Researcher: The target is a DUF1311 domain-containing protein from Acinetobacter, and the binder is an antibody Fv.

Target: MKKIVLLGICLASSLTFAAGQDTDACNELADLAAAVMQQRQDGVPLETQERIALEFEDESKALYEEIVQASYEQPIYRTDLVKQQSVEKIRKQYFELCMAAEKVH

Starting design: VH: QVQLVQSGAEVKKPGSSVKVSCKASGGTFSNHIFSWVRQAPGQGLEWMGRIIPVFDVTNYAQKFQGRVTITADKSTSTAYMELSSLRSEDTAVYYCARERVLSDDDDYAFEYWGQGTLVTVSS VL: DIQMTQSPSSVSASVGDRVTITCRASQGIDNDLAWYQQTPGKAPKLLIYAASNLESGVPSRFSGSGSGTDFTLTISSLQPEDFATYYCQQYYDLPVTFGPGTKVDIK

Structure prediction before any mutation:
């Protein structure tokens, strides 16, 4: 309970920089996506993620909800190795999307 | 199975606008990159622009800047391309395509393509 | 913008022939190059990505090589279904650009 609330607050702060799209901001977004997938693989129910999403505002909330959707469409894998691979895969996806958006300039 | 299904062929008059849709299915939508590529009859491929729906970020080829608008509707998993001030040179097949982001080699090649939408601009 | 050129513009070849198509970029693009096959009336199909990696489901007679500015697509033994136009495409920088295409006619 306390860790989930604290994580939500810290991540809301980090998400305000996702639109700035430097390497540090993209790493923070990727770390958020990895954390959500890890929670999926640990069996955290979707309802918990929906409650955490309420701690976010506007564009940050929408982004968090999309990461949750992407993570929760995946199965909970059976082995620790495949679980870890799924976490790294979504991390890379959001890092690369964020870096691609940086090329706007 | 990822599929991109485009709206049907259109016949337009010079000076009007056209809006082509591209509905994605078989996966998530917002966390991918969608491009629009056109091909005039007997000609090569020409990139027009792209959208990253999760960030609502667009990039346009300079040739089309000011005439093209690319949007996405996350609720329907649909990307759109609107081209305004049409002229006969805009007669082409318009394709949507999705870039690969999840490759070991970090490539952004166009893995999935829509079937194409013929837009004919004539008096 | 990075300009892409292809050579030859067309080629006629027999079934079983080795066909080689070249692509040149106006500046270095590392290995950020893809090859597409397009048959008449259809969307392009990805063959090669990252200059040399064969896309899943593409026959092994297709191969790609090169880096920097000079790239090659090779069809080791031409088949009747390989009648198509072939395009190279760089994704190193925006705007994305394609080569003008190489038409392969099978006799």
């Amino acid at each position: 309970m306390k860790k989930i609330v604290l994580l939500g607050i810290c991540l809301a702060s980090s998400l305000t920089f996702a639109a700035g799209q430097d390497t540090d901001a993209c790493n923070e977004l990727a770390d958020l996506a990895a954390a959500v997938m890890q929670q999926r693989q640990d069996g955290v129910p979707l309802e918990t993620q929906e409650r955490i999403a309420l701690e976010f505002e506007d564009e940050s909330k929408a982004l968090y909800e999309e990461i949750v959707q992407a993570s929760y469409e995946q199965p909970i894998y059976r082995t620790d190795l495949v679980k870890q691979q799924s976490v790294e895969k979504i991390r890379k996806q959001y890092f690369e999307l964020c870096m691609a958006a940086e090329k706007v300039h | 199975q990822v599929q991109l299904v485009q709206s049907g062929a259109e016949v337009k008059k010079p000076g009007s606008s056209v809006k082509v849709s591209c509905k994605a299915s078989g996966g998530t939508f917002s966390n991918h990159i969608f491009s629009w590529v056109r091909q005039a009859p007997g000609q090569g491929l020409e990139w027009m622009g792209r959208i990253i729906p999760v960030f609502d970020v667009t990039n346009y080829a300079q040739k089309f800047q000011g005439r093209v608008t690319i949007t996405a509707d996350k609720s329907t998993s649909t990307a759109y391309m609107e081209l305004s001030s049409l002229r006969s040179e805009d007669t082409a097949v318009y394709y949507c395509a999705r870039e690969r982001v999840l490759s070991d080699d970090d490539d952004y090649a166009f893995e999935y393509w829509g079937q194409g939408t013929l837009v004919t601009v004539s008096s | 913008d990075i300009q892409m050129t292809q050579s030859p513009s067309s080629v006629s070849a027999s079934v079983g022939d080795r066909v080689t198509i070249t692509c040149r970029a106006s500046q270095g693009i590392d290995n950020d190059l893809a090859w597409y096959q397009q048959t008449p009336g259809k969307a392009p199909k990805l063959l090669i990505y990252a200059a040399s990696n064969l896309e899943s489901g593409v026959p092994s007679r297709f191969s790609g090589s090169g880096s920097g500015t000079d790239f090659t697509l090779t069809i080791s033994s031409l088949q009747p279904e390989d009648f198509a136009t072939y395009y190279c495409q760089q994704y190193y920088d925006l705007p994305v650009t394609f080569g003008p295409g190489t038409k392969v006619d099978i006799k």

How does the binder sit?

Modeller: All structures and binding outcomes here are computed, not measured. Numbering is sequential along each chain; binder residues are marked heavy or light, and the rest are the target's.

The heavy chain covers a largely helical surface. Heavy Phe55 nestles among Leu29, Leu63, Leu97, Cys98 and Ala101, with heavy Ile33 and Ile52 extending this hydrophobic patch. Polar contacts reach Glu66, Lys92, Gln93 and Glu96. This design is our first template, meaning the best so far, on which each variant is built and judged.

Researcher: What about heavy H32W, R50Y and V54D?

Modeller: Heavy His32 grazes Gln93 and Leu97, heavy Arg50 hydrogen-bonds to the Ala100 backbone, and heavy Val54 rests against Glu66. Predicted binding is sharply reduced, with no reliable pose. Aspartate may repel Glu66, though the changes cannot be separated.

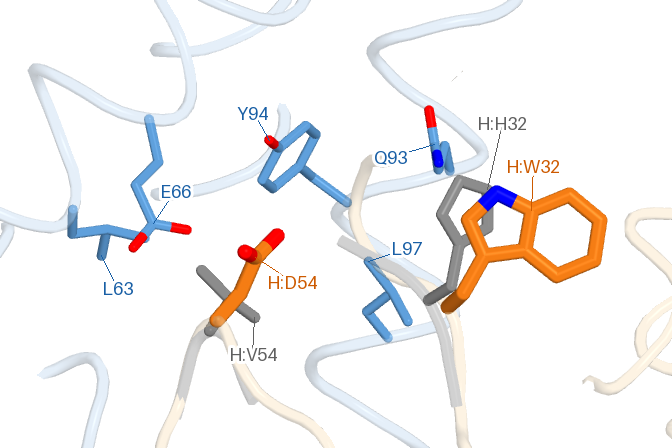
Heavy V54D and H32W are overlaid on the template's pose near Glu66, Gln93 and Leu97, with old side chains gray, new ones orange and target residues blue. Dashes in these pictures mark polar contacts in a single prediction; the text follows the consensus of the predictions, so the two can differ.

Researcher: And heavy R50Y with I52T and L102I?

Modeller: Besides the heavy Arg50 bond, this involves heavy Ile52 against Ala100 and Ala101, and heavy Leu102 against Lys89 and Gln93. The variant underperforms in silico. Heavy Tyr50 keeps the bond, but heavy Thr52 only skims the patch and heavy Ile102 shifts to Lys92 and Glu96. Lys92 loses its hydrogen bond and salt bridge, which may contribute.

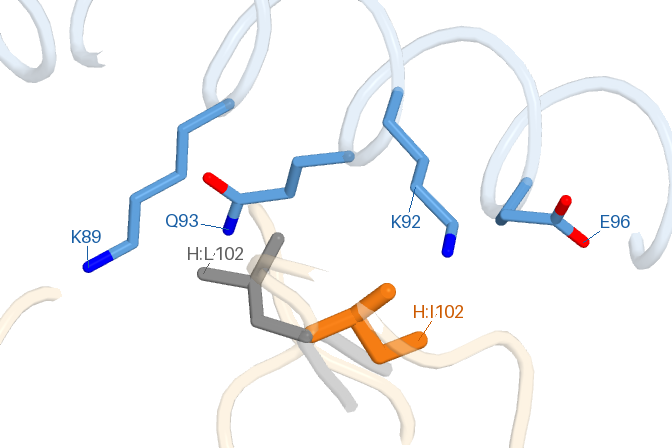
Heavy L102I is shown with Lys89, Lys92, Gln93 and Glu96.

Researcher: How do heavy I33V, V54I and V57T fare?

Modeller: The original residues touch Leu97, Glu66 and Ala101, respectively. Computed binding goes down. Heavy Ile54 adds Leu63 and Tyr94, and heavy Thr57 keeps Ala101, but heavy Val33 hardly reaches Leu97. That looser fit, plus lost polar bonds to Lys92 and Glu96, may outweigh the gains.

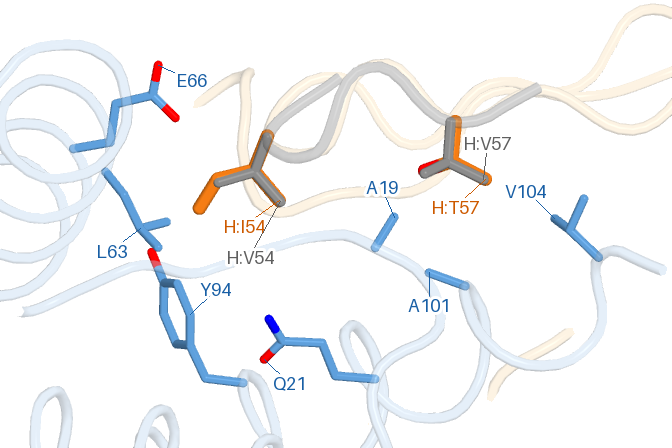
Heavy V54I and V57T appear with Leu63, Glu66, Tyr94 and Ala101.

Researcher: Heavy S30L alone?

Modeller: Heavy Ser30 hydrogen-bonds to Glu66. The change is predicted to be very damaging, and no dependable pose emerges. Leucine lacks the hydroxyl and may be too bulky beside that carboxylate.

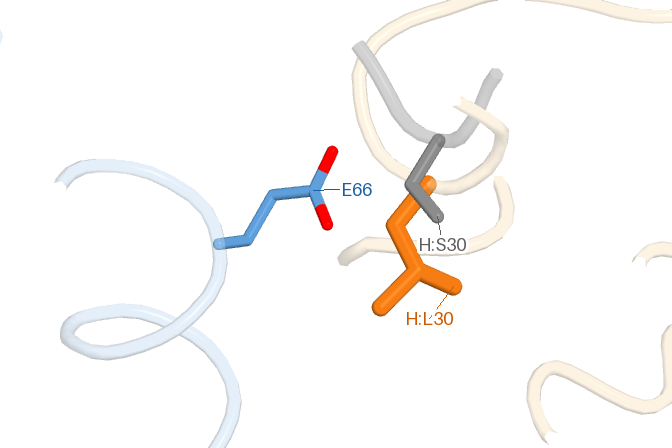
Heavy S30L is shown beside Glu66.

Researcher: What does light Y92L do?

Modeller: Light Tyr92 only brushes Lys103. Predicted binding is essentially unchanged, so the template stays. Light Leu92 makes a backbone hydrogen bond with Lys103, apparently worth little at this edge.

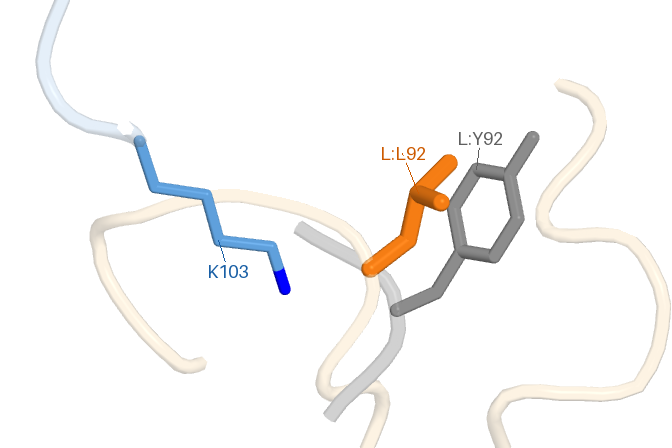
Light Y92L is shown beside Lys103.

Researcher: And heavy R50A?

Modeller: Heavy Arg50 reaches the Ala100 backbone. Alanine comes out behind in the prediction. It makes no lasting contact, probably being too short, and a new contact between heavy Asn59 and Val104 does not compensate.

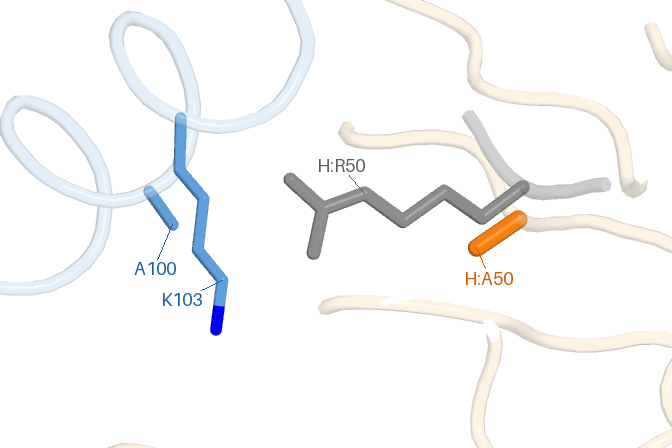
Heavy R50A appears with Ala100 and Lys103.

Researcher: What of heavy V54N, F55A and S103T?

Modeller: Heavy Val54 meets Glu66, heavy Phe55 fills the hydrophobic patch, and heavy Ser103 has a backbone hydrogen bond with Lys92. Computed binding goes down steeply, leaving no trustworthy pose. Losing the aromatic ring is a plausible cause, though untested alone.

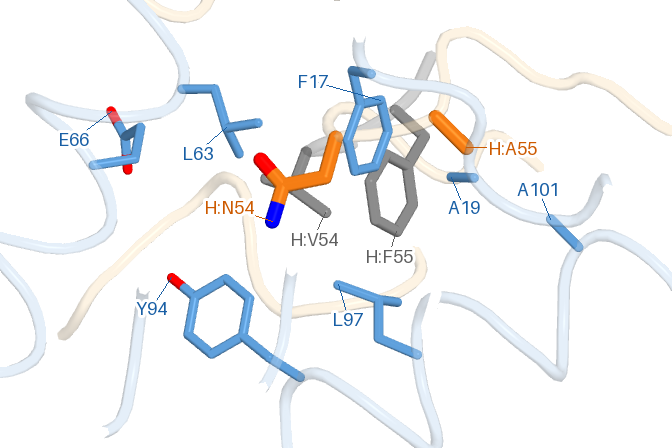
Heavy F55A and V54N appear with Leu63, Glu66, Tyr94, Leu97 and Ala101.

Researcher: Heavy N31L with Y108R?

Modeller: Heavy Asn31 lies against Gln93 and Tyr94, with a backbone bond to Gln93, while heavy Tyr108 hydrogen-bonds to Glu96. The pair outperforms in silico and becomes the template. Heavy Leu31 keeps those contacts and adds Leu97, and heavy Arg108 forms a salt bridge with Glu96. Extra hydrophobic contact, charge pairing or both could be responsible.

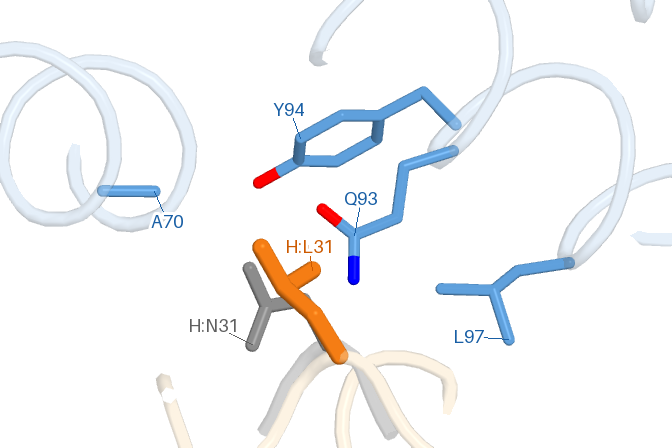
Heavy N31L is shown with Ala70, Gln93, Tyr94 and Leu97.

Researcher: How about heavy I52M, D106S and R108K?

Modeller: Heavy Ile52 now touches Leu97, Ala100 and Ala101; heavy Asp106 pairs with Lys92, and heavy Arg108 with Glu96. Predicted binding is greatly reduced. Without a reliable pose, I can only suspect that altering both salt bridges and the patch together is costly.

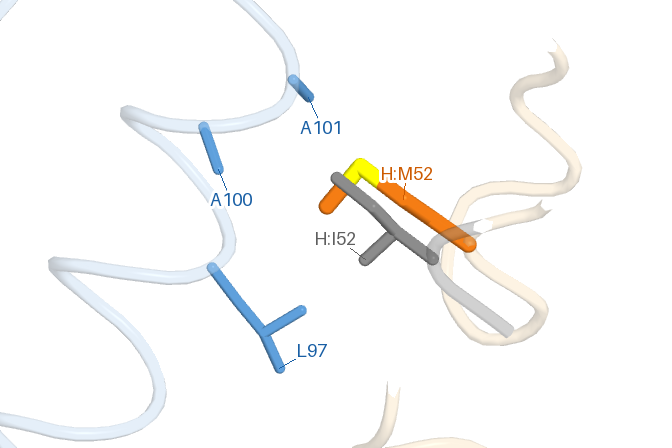
Heavy I52M appears with Leu97, Ala100 and Ala101.

Researcher: And heavy V101P?

Modeller: Heavy Val101 sits against Glu96 and Leu97. Proline underperforms in silico. It holds no steady contact, and neighbouring heavy Leu102 trades Lys89, Lys92 and Gln93 for Glu96, suggesting that the rigid ring reshapes the loop.

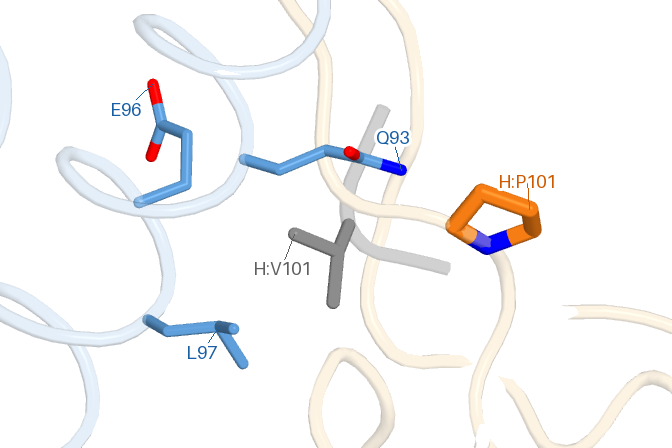
Heavy V101P is shown with Gln93, Glu96 and Leu97.

Researcher: What about heavy V101R?

Modeller: This replaces the same valine on Glu96 and Leu97, and comes out far behind in the prediction. Heavy Arg101 ends up near positively charged Lys89, and heavy Leu102 shifts as before. Repulsion probably compounds the lost packing.

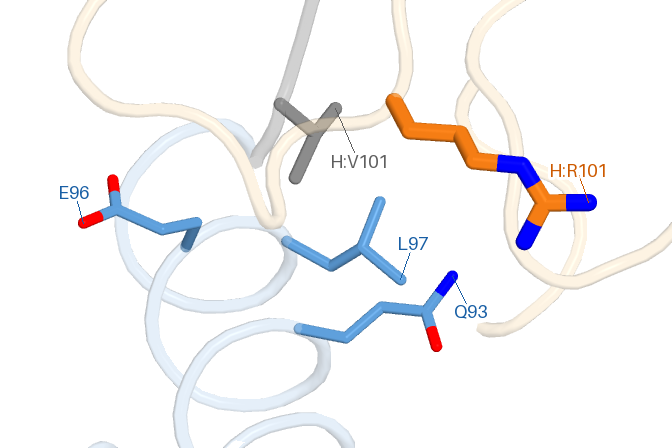
Heavy V101R is shown with Gln93, Glu96 and Leu97.

Researcher: Heavy H32Y with light Y92T?

Modeller: Heavy His32 grazes Gln93 and Leu97, and light Tyr92 grazes Lys103. The pair is predicted to be tolerated, with no clear gain, and is not kept. Heavy Tyr32 remains marginal and light Thr92 has no stable contact, so little seems at stake.

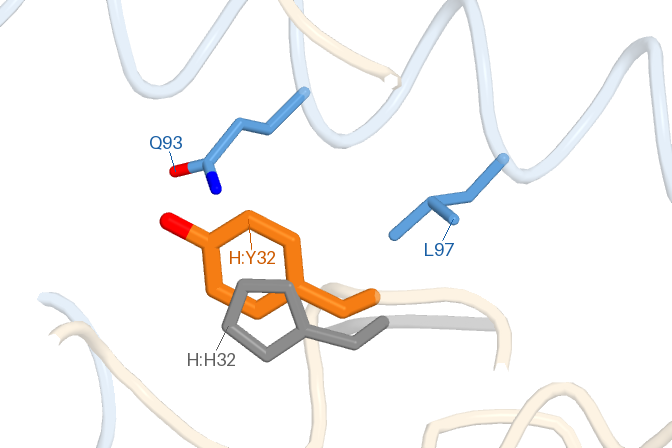
Heavy H32Y appears with Gln93 and Leu97.

Researcher: What happens with heavy L102G?

Modeller: Heavy Leu102 lies across Lys89, Lys92 and Gln93. Predicted binding is improved, making this the template. Heavy Gly102 forms a backbone hydrogen bond with Glu96, while heavy Leu31 trades Leu97 for Ala70. Glycine's size and flexibility may let the main chain approach this polar stretch.

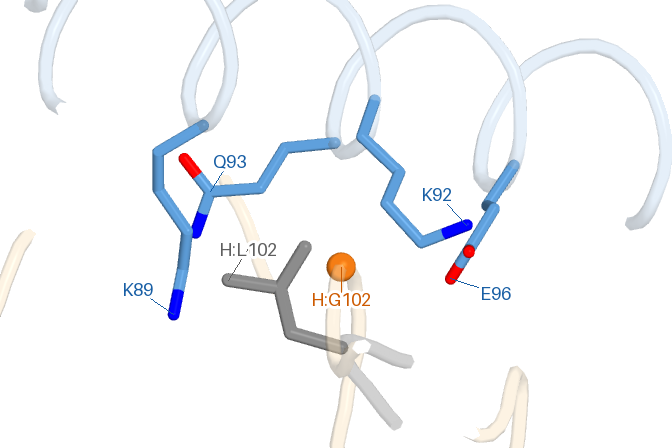
Heavy L102G is shown with Lys89, Lys92, Gln93 and Glu96.

Researcher: And heavy H32Y and I52V with light Y92T?

Modeller: Heavy His32 still skims Gln93 and Leu97, heavy Ile52 covers Leu97, Ala100 and Ala101, and light Tyr92 has no steady partner. Computed binding goes up, and all three enter the template. Heavy Tyr32 stays marginal, heavy Val52 keeps only Leu97, and backbone bonds join light Thr92 to Lys103 and heavy Val101 to Gln93. The other two changes are neutral on the earlier template, hinting that the smaller valine helps the loops settle, but no variant isolates it.

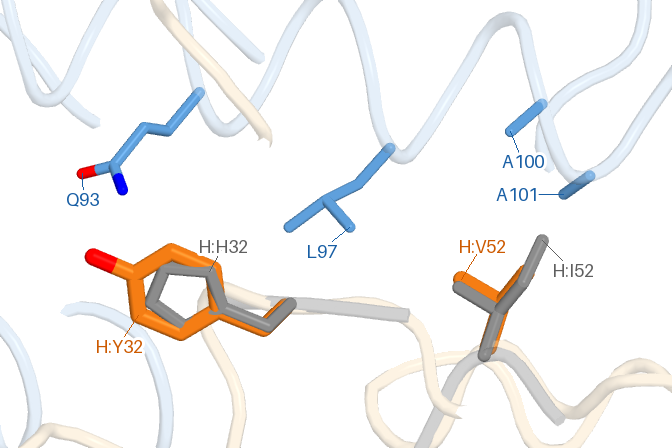
Heavy I52V and H32Y appear with Gln93, Leu97, Ala100 and Ala101.

Researcher: Heavy G102S?

Modeller: Heavy Gly102 has the backbone bond to Glu96. Serine is predicted to be highly damaging. It loses that bond and merely brushes Lys92 and Glu96, while contacts with Gln74, Ile90 and Leu97 drop away elsewhere. Even a small side chain seems to disturb the close fit.

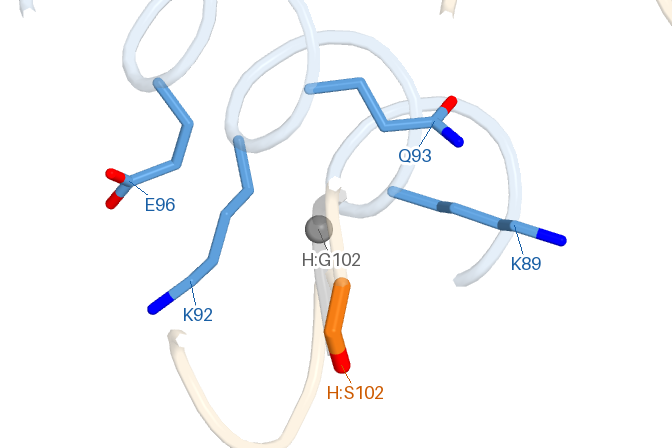
Heavy G102S is shown with Lys89, Lys92, Gln93 and Glu96.

Researcher: What about heavy V54I and G102L with light T92Y?

Modeller: Heavy Val54 touches Glu66 and Leu97, heavy Gly102 bonds to Glu96, and light Thr92 to Lys103. The variant underperforms badly in silico. Heavy Ile54 moves to Leu63 and Tyr94, heavy Leu102 returns to Lys89 and Gln93, and light Tyr92 disengages. Losing glycine probably contributes, given the single changes there.

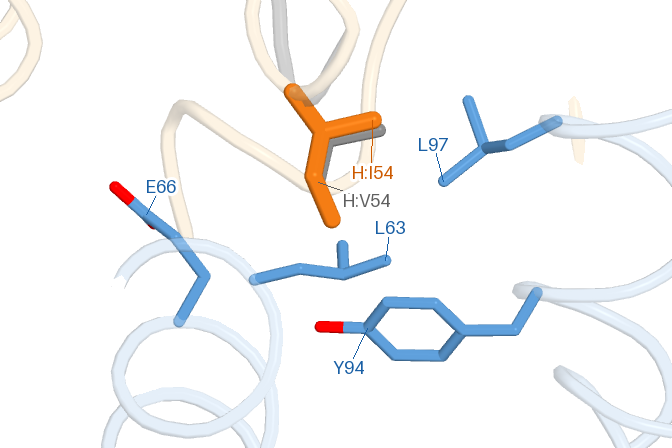
Heavy V54I appears with Leu63, Glu66, Tyr94 and Leu97.

Researcher: And heavy Y32E and S103R with light L94E?

Modeller: All three touch only lightly: heavy Tyr32 at Gln93 and Leu97, heavy Ser103 at Lys92 and Glu96, and light Leu94 at Lys103. Predicted binding is strongly reduced. The replacements remain marginal, so their contacts do not explain it. Heavy Thr28 loses Ala70 and Gln74, and heavy Leu31 loses Ile90, perhaps reflecting a displaced loop.

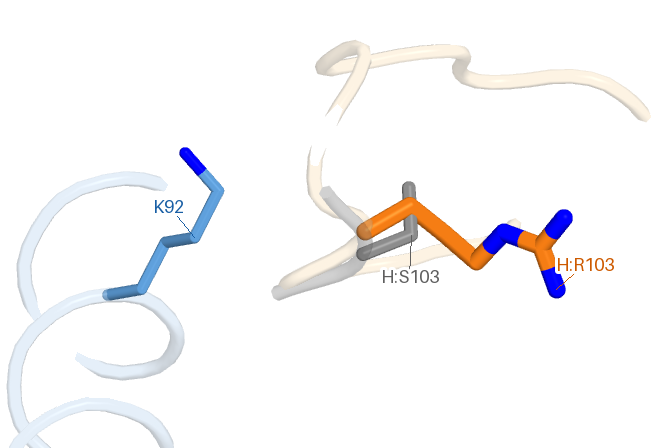
Heavy S103R is shown beside Lys92.

Researcher: Which design is best overall?

Modeller: The one carrying heavy N31L, H32Y, I52V, L102G and Y108R with light Y92T, which comes out far ahead of the start in the prediction.

Final design: VH: QVQLVQSGAEVKKPGSSVKVSCKASGGTFSLYIFSWVRQAPGQGLEWMGRIVPVFDVTNYAQKFQGRVTITADKSTSTAYMELSSLRSEDTAVYYCARERVGSDDDDRAFEYWGQGTLVTVSS VL: DIQMTQSPSSVSASVGDRVTITCRASQGIDNDLAWYQQTPGKAPKLLIYAASNLESGVPSRFSGSGSGTDFTLTISSLQPEDFATYYCQQYTDLPVTFGPGTKVDIK

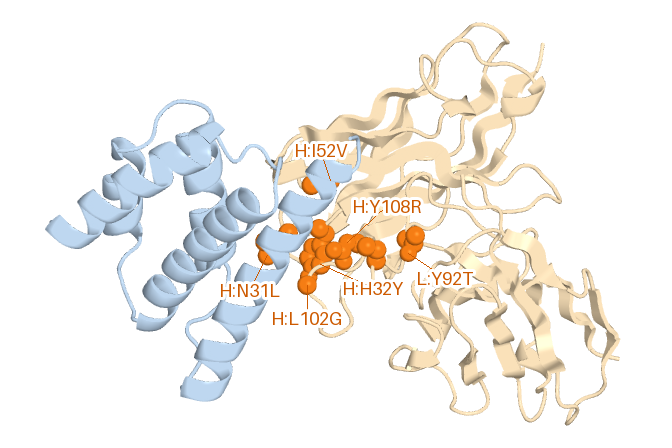
The final complex shows the target in pale blue and the binder in pale orange, with side chains that differ from the start as orange spheres.

Researcher: What does this target want from a binder?

Modeller: The predictions favor a hydrophobic centre around Leu97, with aromatic heavy Phe55 supported by aliphatic heavy Ile33, Val52, Val54 and Val101, and heavy Leu31 against Tyr94. Around it they favor matched polar partners: heavy Arg108 for Glu96, heavy Asp106 for Lys92, heavy Lys74 for Glu66, and a long hydrogen-bond donor, heavy Arg50, for the Ala100 backbone. Single changes give the clearest support to heavy Ser30, Arg50, Val101 and Gly102; the rest relies on contacts and combined changes.

They disfavor leucine at heavy position 30, alanine at heavy 50, proline or arginine at heavy 101, and even a small side chain at heavy 102. Light position 92 is more forgiving, but adding several charges at the rim can be costly even where contact looks slight.